RlpA is a bacterial endolytic transglycosylase, an enzyme that cuts the glycan strands of cell wall peptidoglycan. The site considered here, on an RlpA from Pseudomonadota, spans a short stretch of helix, several strands and the surrounding loops.

Target sequence: MKKVLLATTMTLLGTLVTLSPASANTASWYGPKFHGKLTASGETFNQNALTAAHKKLKMGTKVRVTNVANGNSVDVCINDRGPYHGNRVIDLSKAAAEKIGMLDEGMAKVTLKILHIPKTYRYGKNVCS

The starting design is an 83-residue helical minibinder: FTEDLSPEERRGLEVLKRLLREAHERGDYQAMIALIKGFAKAVAGQPEISDMFLRYAVTAEELPPERRREFLDRVFRFIQSLQ

The two are predicted to dock like this:
């Protein structure tokens, strides 16, 4: 009786999970050697800022990144392009990767939620200010 | 950064720097994009380094011509500064 109800609940949770992550996306983060390098937005990459690279999103877009494995989230600003290798969809700053607990593993399955798309984009400084 | 490159990859970087200088002196920004893409492909065994060069090439292609030239001048100076 109670064991059967628990088994049914587990089945429903499993079904819900399979419907949600049909295209769960892989995130990685920039290695420390990239700190101070030029980004595609014209900003200098700062590994301590909450920023990320994305192939297509408008520069300055705010995105919530959630690590599927632990449920931790971070809000980042897009200031760079890429990544272009593997099936990765976003490349996080070190600070952002740390906030969602993915530093040691280097990669994580994530979900992305667009929070804000800026009306204007200005190449150079203050893209993510 | 460049200390992660193999001796062969470092020789490739020096060839890239020379060819970029030649293309830049003649104002051939399309050749510069192609050279940067070619090097990114040659170092694809180091995905992080390869991605950095691909970001420059893809961004240059997205920019209108005036901003493309300005951006590629900055990329050129950065690449020439690499040891």
């Amino acid at each position: 009786m109670k064991k059967v109800l628990l088994a049914t609940t587990m089945t429903l949770l499993g079904t819900l999970v399979t419907l949600s992550p049909a295209s769960a996306n892989t995130a990685s983060w920039y290695g420390p050697k990239f700190h101070g390098k030029l980004t595609a937005s014209g900003e200098t990459f700062n590994q301590n800022a909450l920023t990320a690279a994305h192939k297509k999103l408008k520069m300055g877009t705010k995105v919530r990144v959630t690590n599927v494995a632990n449920g931790n989230s971070v809000d980042v600003c897009i200031n760079d392009r890429g990544p272009y290798h593997g099936n990765r969809v976003i490349d996080l700053s070190k600070a952002a990767a740390e906030k969602i607990g993915m530093l040691d593993e280097g990669m994580a399955k994530v979900t992305l939620k667009i929070l804000h798309i800026p009306k204007t984009y200005r190449y150079g400084k203050n893209v993510c200010s | 950064f460049t200390e992660d490159l193999s001796p062969e990859e470092r020789r490739g970087l020096e060839v890239l720097k020379r060819l970029l200088r030649e293309a830049h002196e003649r104002g051939d920004y399309q050749a510069m994009i192609a050279l940067i893409k070619g090097f990114a492909k040659a170092v694809a065994g180091q995905p992080e380094i390869s991605d950095m060069f691909l970001r420059y090439a893809v961004t240059a292609e997205e920019l209108p011509p005036e901003r493309r030239r300005e951006f590629l001048d900055r990329v050129f100076r950065f690449i020439q500064s690499l040891q």

Nothing here rests on measurement; every structure and outcome is predicted. The binder meets RlpA mainly through its third and fourth helices and its N-terminal loop. Each variant is built on and compared with the best design so far, called the template, and only improvements are carried forward.

R55M replaces a third-helix arginine that forms salt bridges with the target's Asp80 and Asp91, touches Tyr30 and Arg81, and hydrogen bonds to the Arg81 backbone. This variant is predicted to bind more strongly than the starting design and becomes the template. Methionine settles against RlpA's Thr39, Ala40 and Arg81, suggesting that a flexible nonpolar chain suits this spot better than a charge that must shed water to fit.

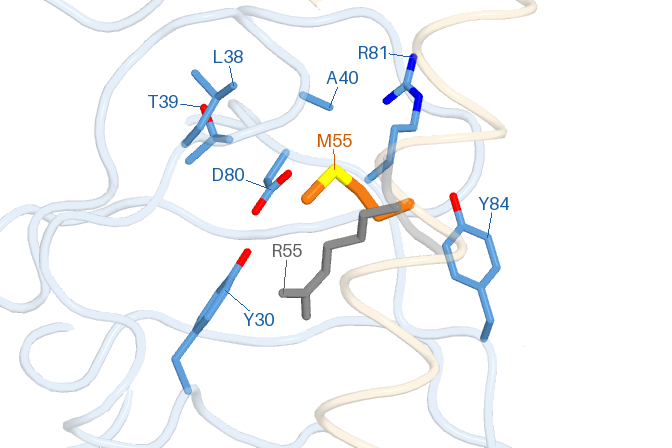
R55M near the target's Thr39, Ala40, Asp80 and Arg81, with the old side chain gray, the new one orange and target residues blue. Here and below, any dashes link polar atoms that lie close in one sampled model; the text counts only contacts that most of the models share.

L54M+M55I changes that methionine and the adjacent leucine, which rests on the target's Tyr84. Modelled in the complex, the variant appears to bind more weakly. Binder Met54 finds no steady contact, while Ile55 touches RlpA's Arg81 and Tyr84 but leaves Thr39 and Ala40. Branched isoleucine may lack the reach, though either mutation could be responsible.

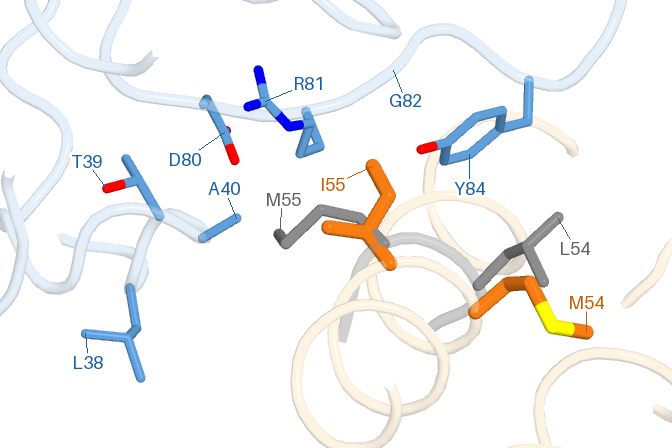
L54M+M55I near the target's Thr39, Ala40, Arg81 and Tyr84.

Y56H alters a third-helix tyrosine that lies against the target's Leu38 and hydrogen bonds to its backbone. For predicted binding, the mutation is highly detrimental. The variant cannot be placed reliably on RlpA; perhaps histidine is too short to supply both interactions.

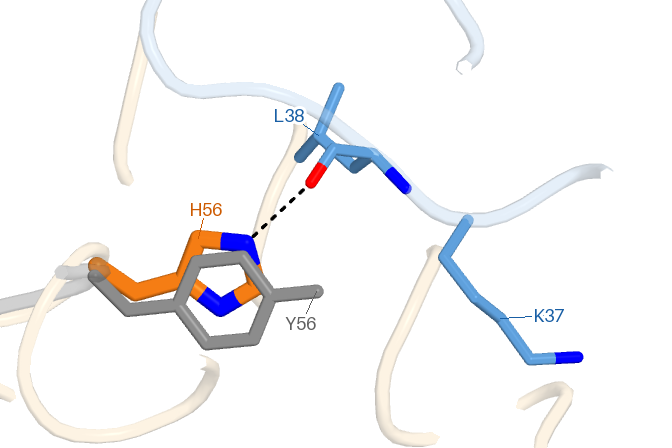
Y56H beside the target's Lys37 and Leu38.

D51W+L54W replaces the leucine on RlpA's Tyr84 and an aspartate that nestles against the target's Pro83 to His85 loop, hydrogen bonds to it and pairs with Arg88. The binder bearing both is predicted to underperform the template. Its Trp51 covers the loop without those polar bonds, and its Trp54 has no steady partner. Bulk may be a poor substitute for the aspartate's bonds, although neither mutation is tested alone.

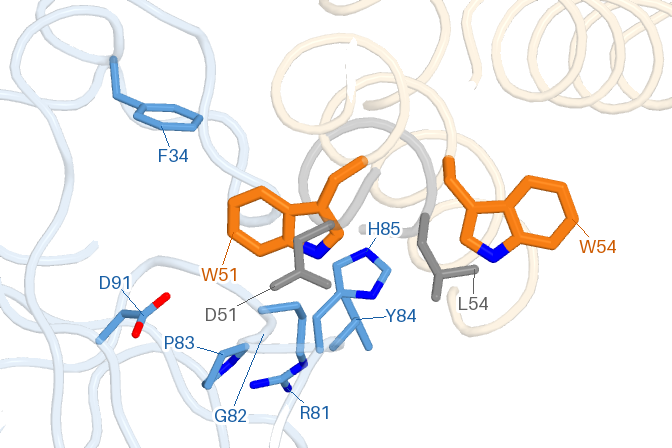
D51W+L54W along the target's Gly82, Pro83, Tyr84 and His85.

V58E+F76Y changes a third-helix valine touching the target's Tyr84 and a fourth-helix phenylalanine with no steady target contact. This variant is a stronger predicted binder, and both mutations join the template. Binder Glu58 still leans on that tyrosine, Tyr76 stays off the interface, and polar links to RlpA's His85 and Arg81 disappear elsewhere. The contacts do not explain the gain.

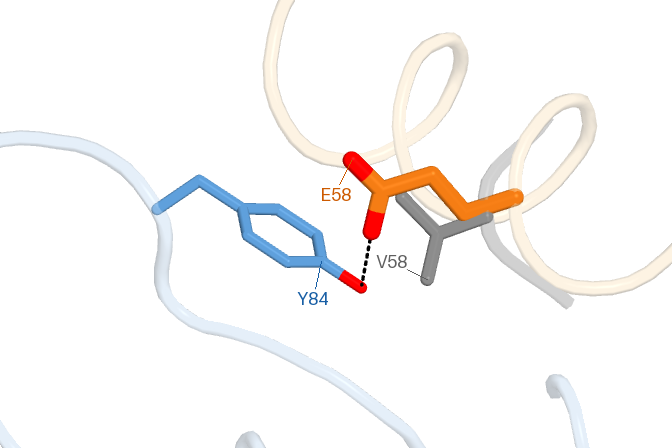
V58E next to the target's Tyr84.

F1Y adds a hydroxyl to the binder's N-terminal ring, which sits against the target's Lys33, Phe34 and Lys37. In the modelled complex, the variant looks much weaker. Tyrosine keeps those contacts and adds hydrogen bonds to the backbone of Phe34 and Lys37, so the loss has no obvious structural cause. Burying the hydroxyl may cost more than the bonds repay.

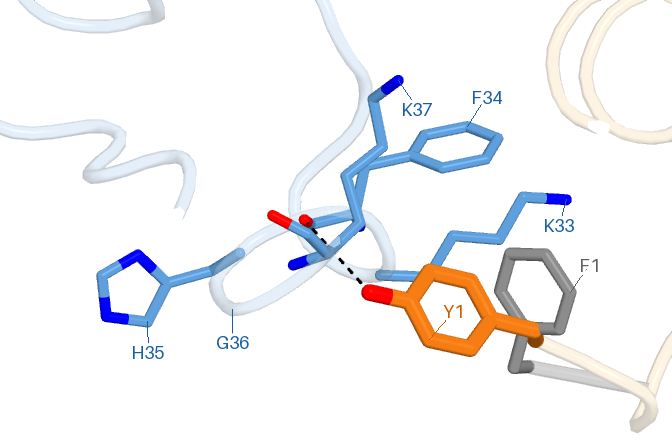
F1Y among the target's Lys33, Phe34 and Lys37.

A44Y enlarges a binder loop residue that only grazes the target's His85. As far as predicted binding goes, it is neutral, and alanine stays. The new ring does rest on that histidine, but the added contact apparently brings little.

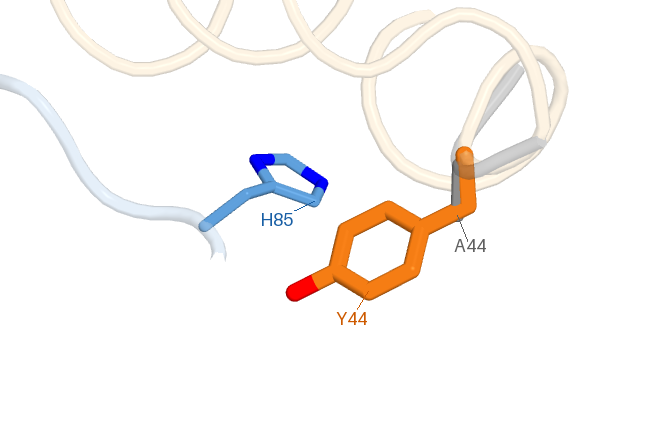
A44Y beside the target's His85.

F78Q swaps out a fourth-helix phenylalanine lying against the target's Lys37. The binder bearing it is predicted to outperform the template by a wide margin and takes its place. Glutamine keeps the lysine contact and adds a hydrogen bond to the backbone of RlpA's Leu38. Its amide probably satisfies a polar group on the strand that a phenyl ring cannot.

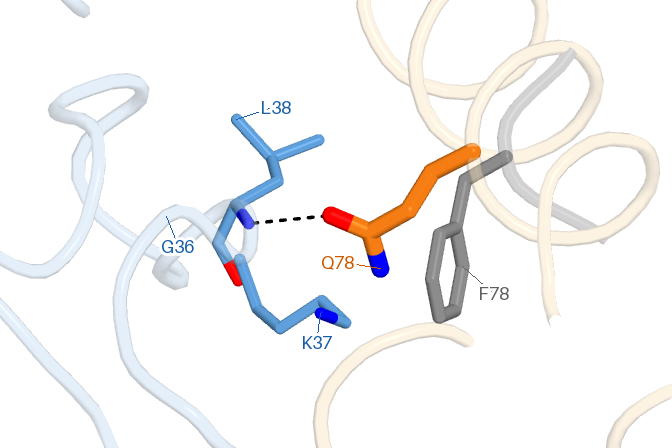
F78Q alongside the target's Gly36, Lys37 and Leu38.

R74I replaces a fourth-helix arginine that contacts the target's Leu38 and hydrogen bonds to Tyr123 and the Gly42 backbone. The variant is about equal to the template in predicted binding, so arginine stays. Isoleucine retains only the leucine contact, suggesting that the hydrogen bonds are dispensable.

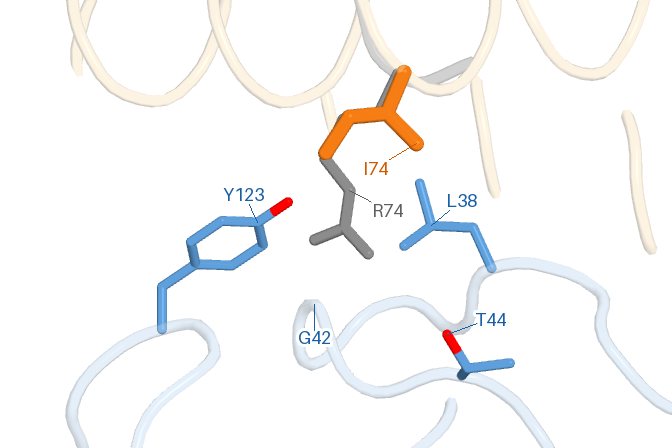
R74I near the target's Leu38, Gly42 and Tyr123.

R74F puts an aromatic ring in place of the same arginine. Modelled with the target, this variant appears far weaker. Phenylalanine makes neither hydrogen bond and only brushes RlpA's Leu38 and Tyr123. The rigid ring may be unable to fit against the leucine as arginine and isoleucine do.

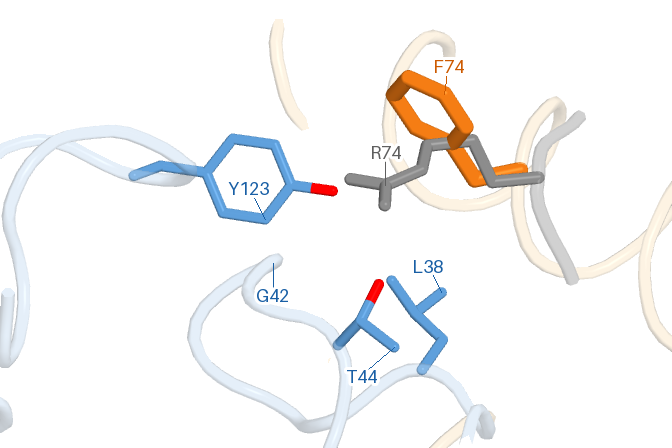
R74F near the target's Leu38, Gly42 and Tyr123.

R74P exchanges that arginine for proline. For predicted binding, this is detrimental. Proline hardly reaches the target's Leu38 and may also distort the helix, which would fit the contacts that shift elsewhere.

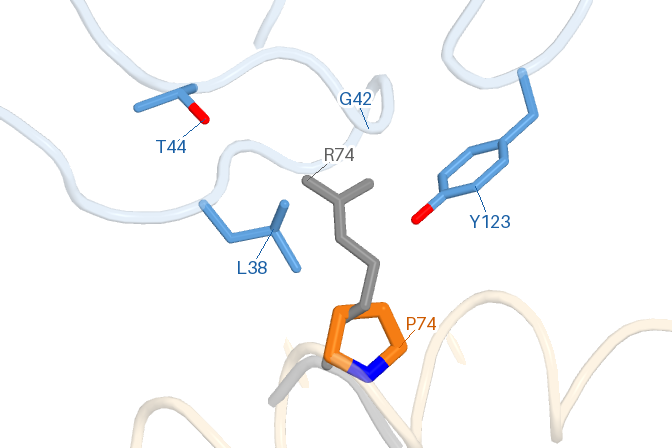
R74P near the target's Leu38, Gly42 and Tyr123.

E48T+M52Q changes two third-helix residues on the target's Phe34, with the methionine also touching Lys37. The resulting binder falls far below the template in predicted binding. Both new residues still meet Phe34, and the glutamine bonds to RlpA's Leu38 backbone, while binder Tyr56 loses its hold on that leucine. Glutamine may be displacing the tyrosine, but the two mutations' effects cannot be separated.

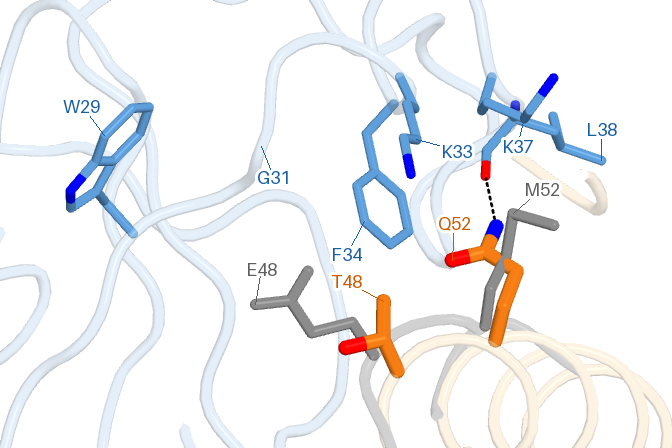
E48T+M52Q around the target's Phe34, Lys37 and Leu38.

E48N+V75E alters the same glutamate on RlpA's Phe34 and a fourth-helix valine at the fringe of RlpA's Leu38. This variant is a much weaker predicted binder. It has no dependable bound arrangement from which to read contacts. One possibility is that a charge is poorly tolerated in the valine's nonpolar place.

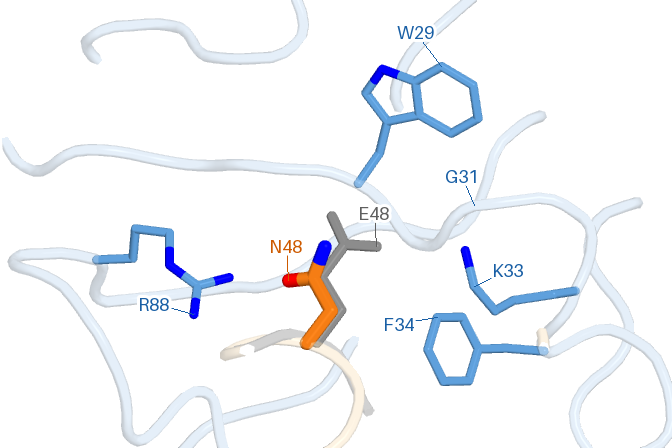
E48N, with the variant laid onto the template's pose, near the target's Lys33, Phe34 and Arg88.

E48G removes that glutamate's side chain altogether. In the modelled complex, the variant seems no different as a binder and is not kept. Glycine scarcely meets the target's Phe34, so losing the glutamate is unlikely by itself to explain the two preceding results.

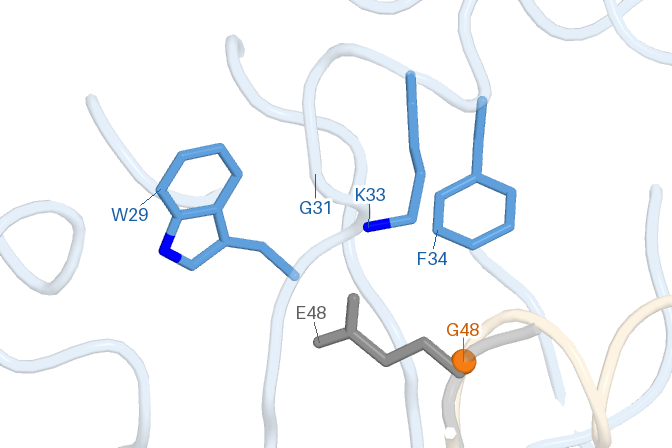
E48G near the target's Lys33 and Phe34.

R67K changes a fourth-helix arginine resting on the target's Tyr123. Its predicted effect on binding is neutral. Lysine keeps the contact, as expected of another long, positive side chain, and binder Leu63 also reaches the tyrosine.

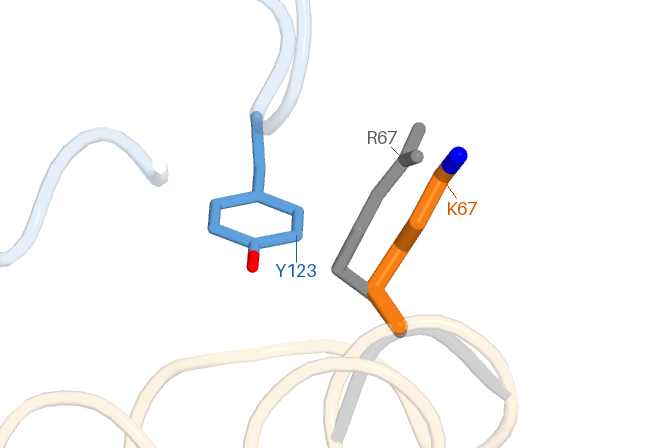
R67K beside the target's Tyr123.

R67W gives the same position a large aromatic ring. The binder bearing it is predicted to perform like the template, which keeps its arginine. Tryptophan and binder Leu63 both touch RlpA's Tyr123, while binder Arg74 loses its hydrogen bond there. This contact appears not to need a charge.

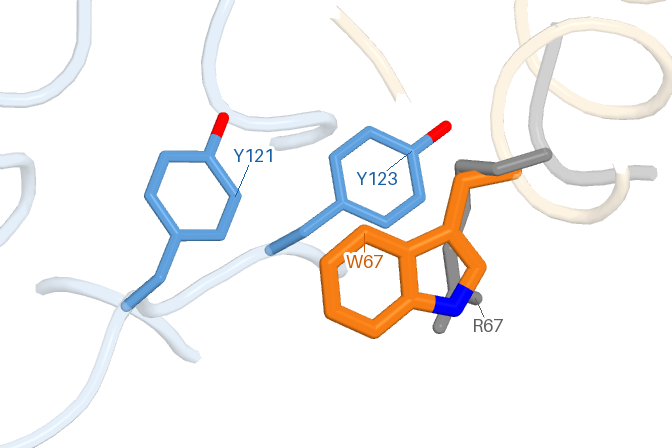
R67W beside the target's Tyr121 and Tyr123.

M55Q replaces the methionine against RlpA's Thr39, Ala40 and Arg81 with a polar chain of similar length. The variant is predicted to bind more weakly than the template. Glutamine touches the target's Ala40, Arg81 and Tyr84 and hydrogen bonds to the backbone of Leu38 and Ala40. As with the original arginine, polar bonds seem worth less here than methionine's nonpolar fit.

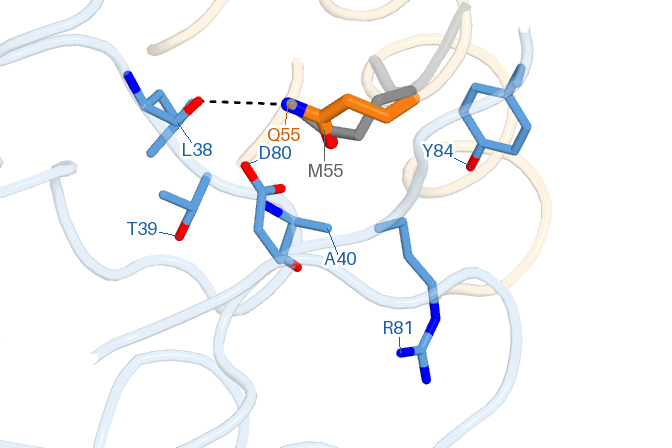
M55Q among the target's Leu38, Thr39, Ala40, Arg81 and Tyr84.

The best design overall carries R55M+V58E+F76Y+F78Q. It is predicted to bind far better than the starting design, with a confidently modelled interface.

Final sequence: FTEDLSPEERRGLEVLKRLLREAHERGDYQAMIALIKGFAKAVAGQPEISDMFLMYAETAEELPPERRREFLDRVYRQIQSLQ

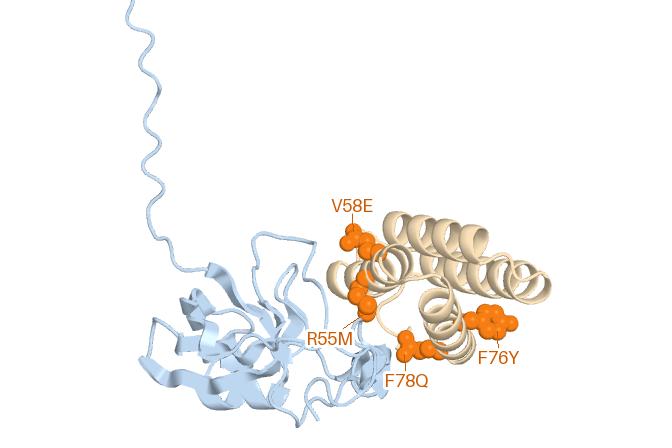
The final complex, with the target pale blue, the binder pale orange and side chains that differ from the start as orange spheres.

The predictions favor a binder that grips RlpA's Lys37 to Ala40 stretch with both nonpolar contact and well-placed backbone hydrogen bonds. On the binder, that means methionine at 55, tyrosine at 56, glutamine at 78, and a side chain at 74, such as arginine or isoleucine, that lies against the target's Leu38. Phenylalanine is preferred at binder position 1, beside the target's Phe34. Paired mutations give less direct support for binder Asp51 at the target's Tyr84 and His85 loop, and for binder Met52, Leu54, Val75 and the combination of Glu58 with Tyr76.

Binder positions 44 and 67 tolerate the substitutions tried, and 48 tolerates glycine. The predictions argue against arginine or glutamine at 55, histidine at 56, tyrosine at 1, and phenylalanine or proline at 74. They also caution against adding hydrogen bonds for their own sake: a new bond to the target's backbone accompanies a large gain at position 78, but losses at 1 and 55.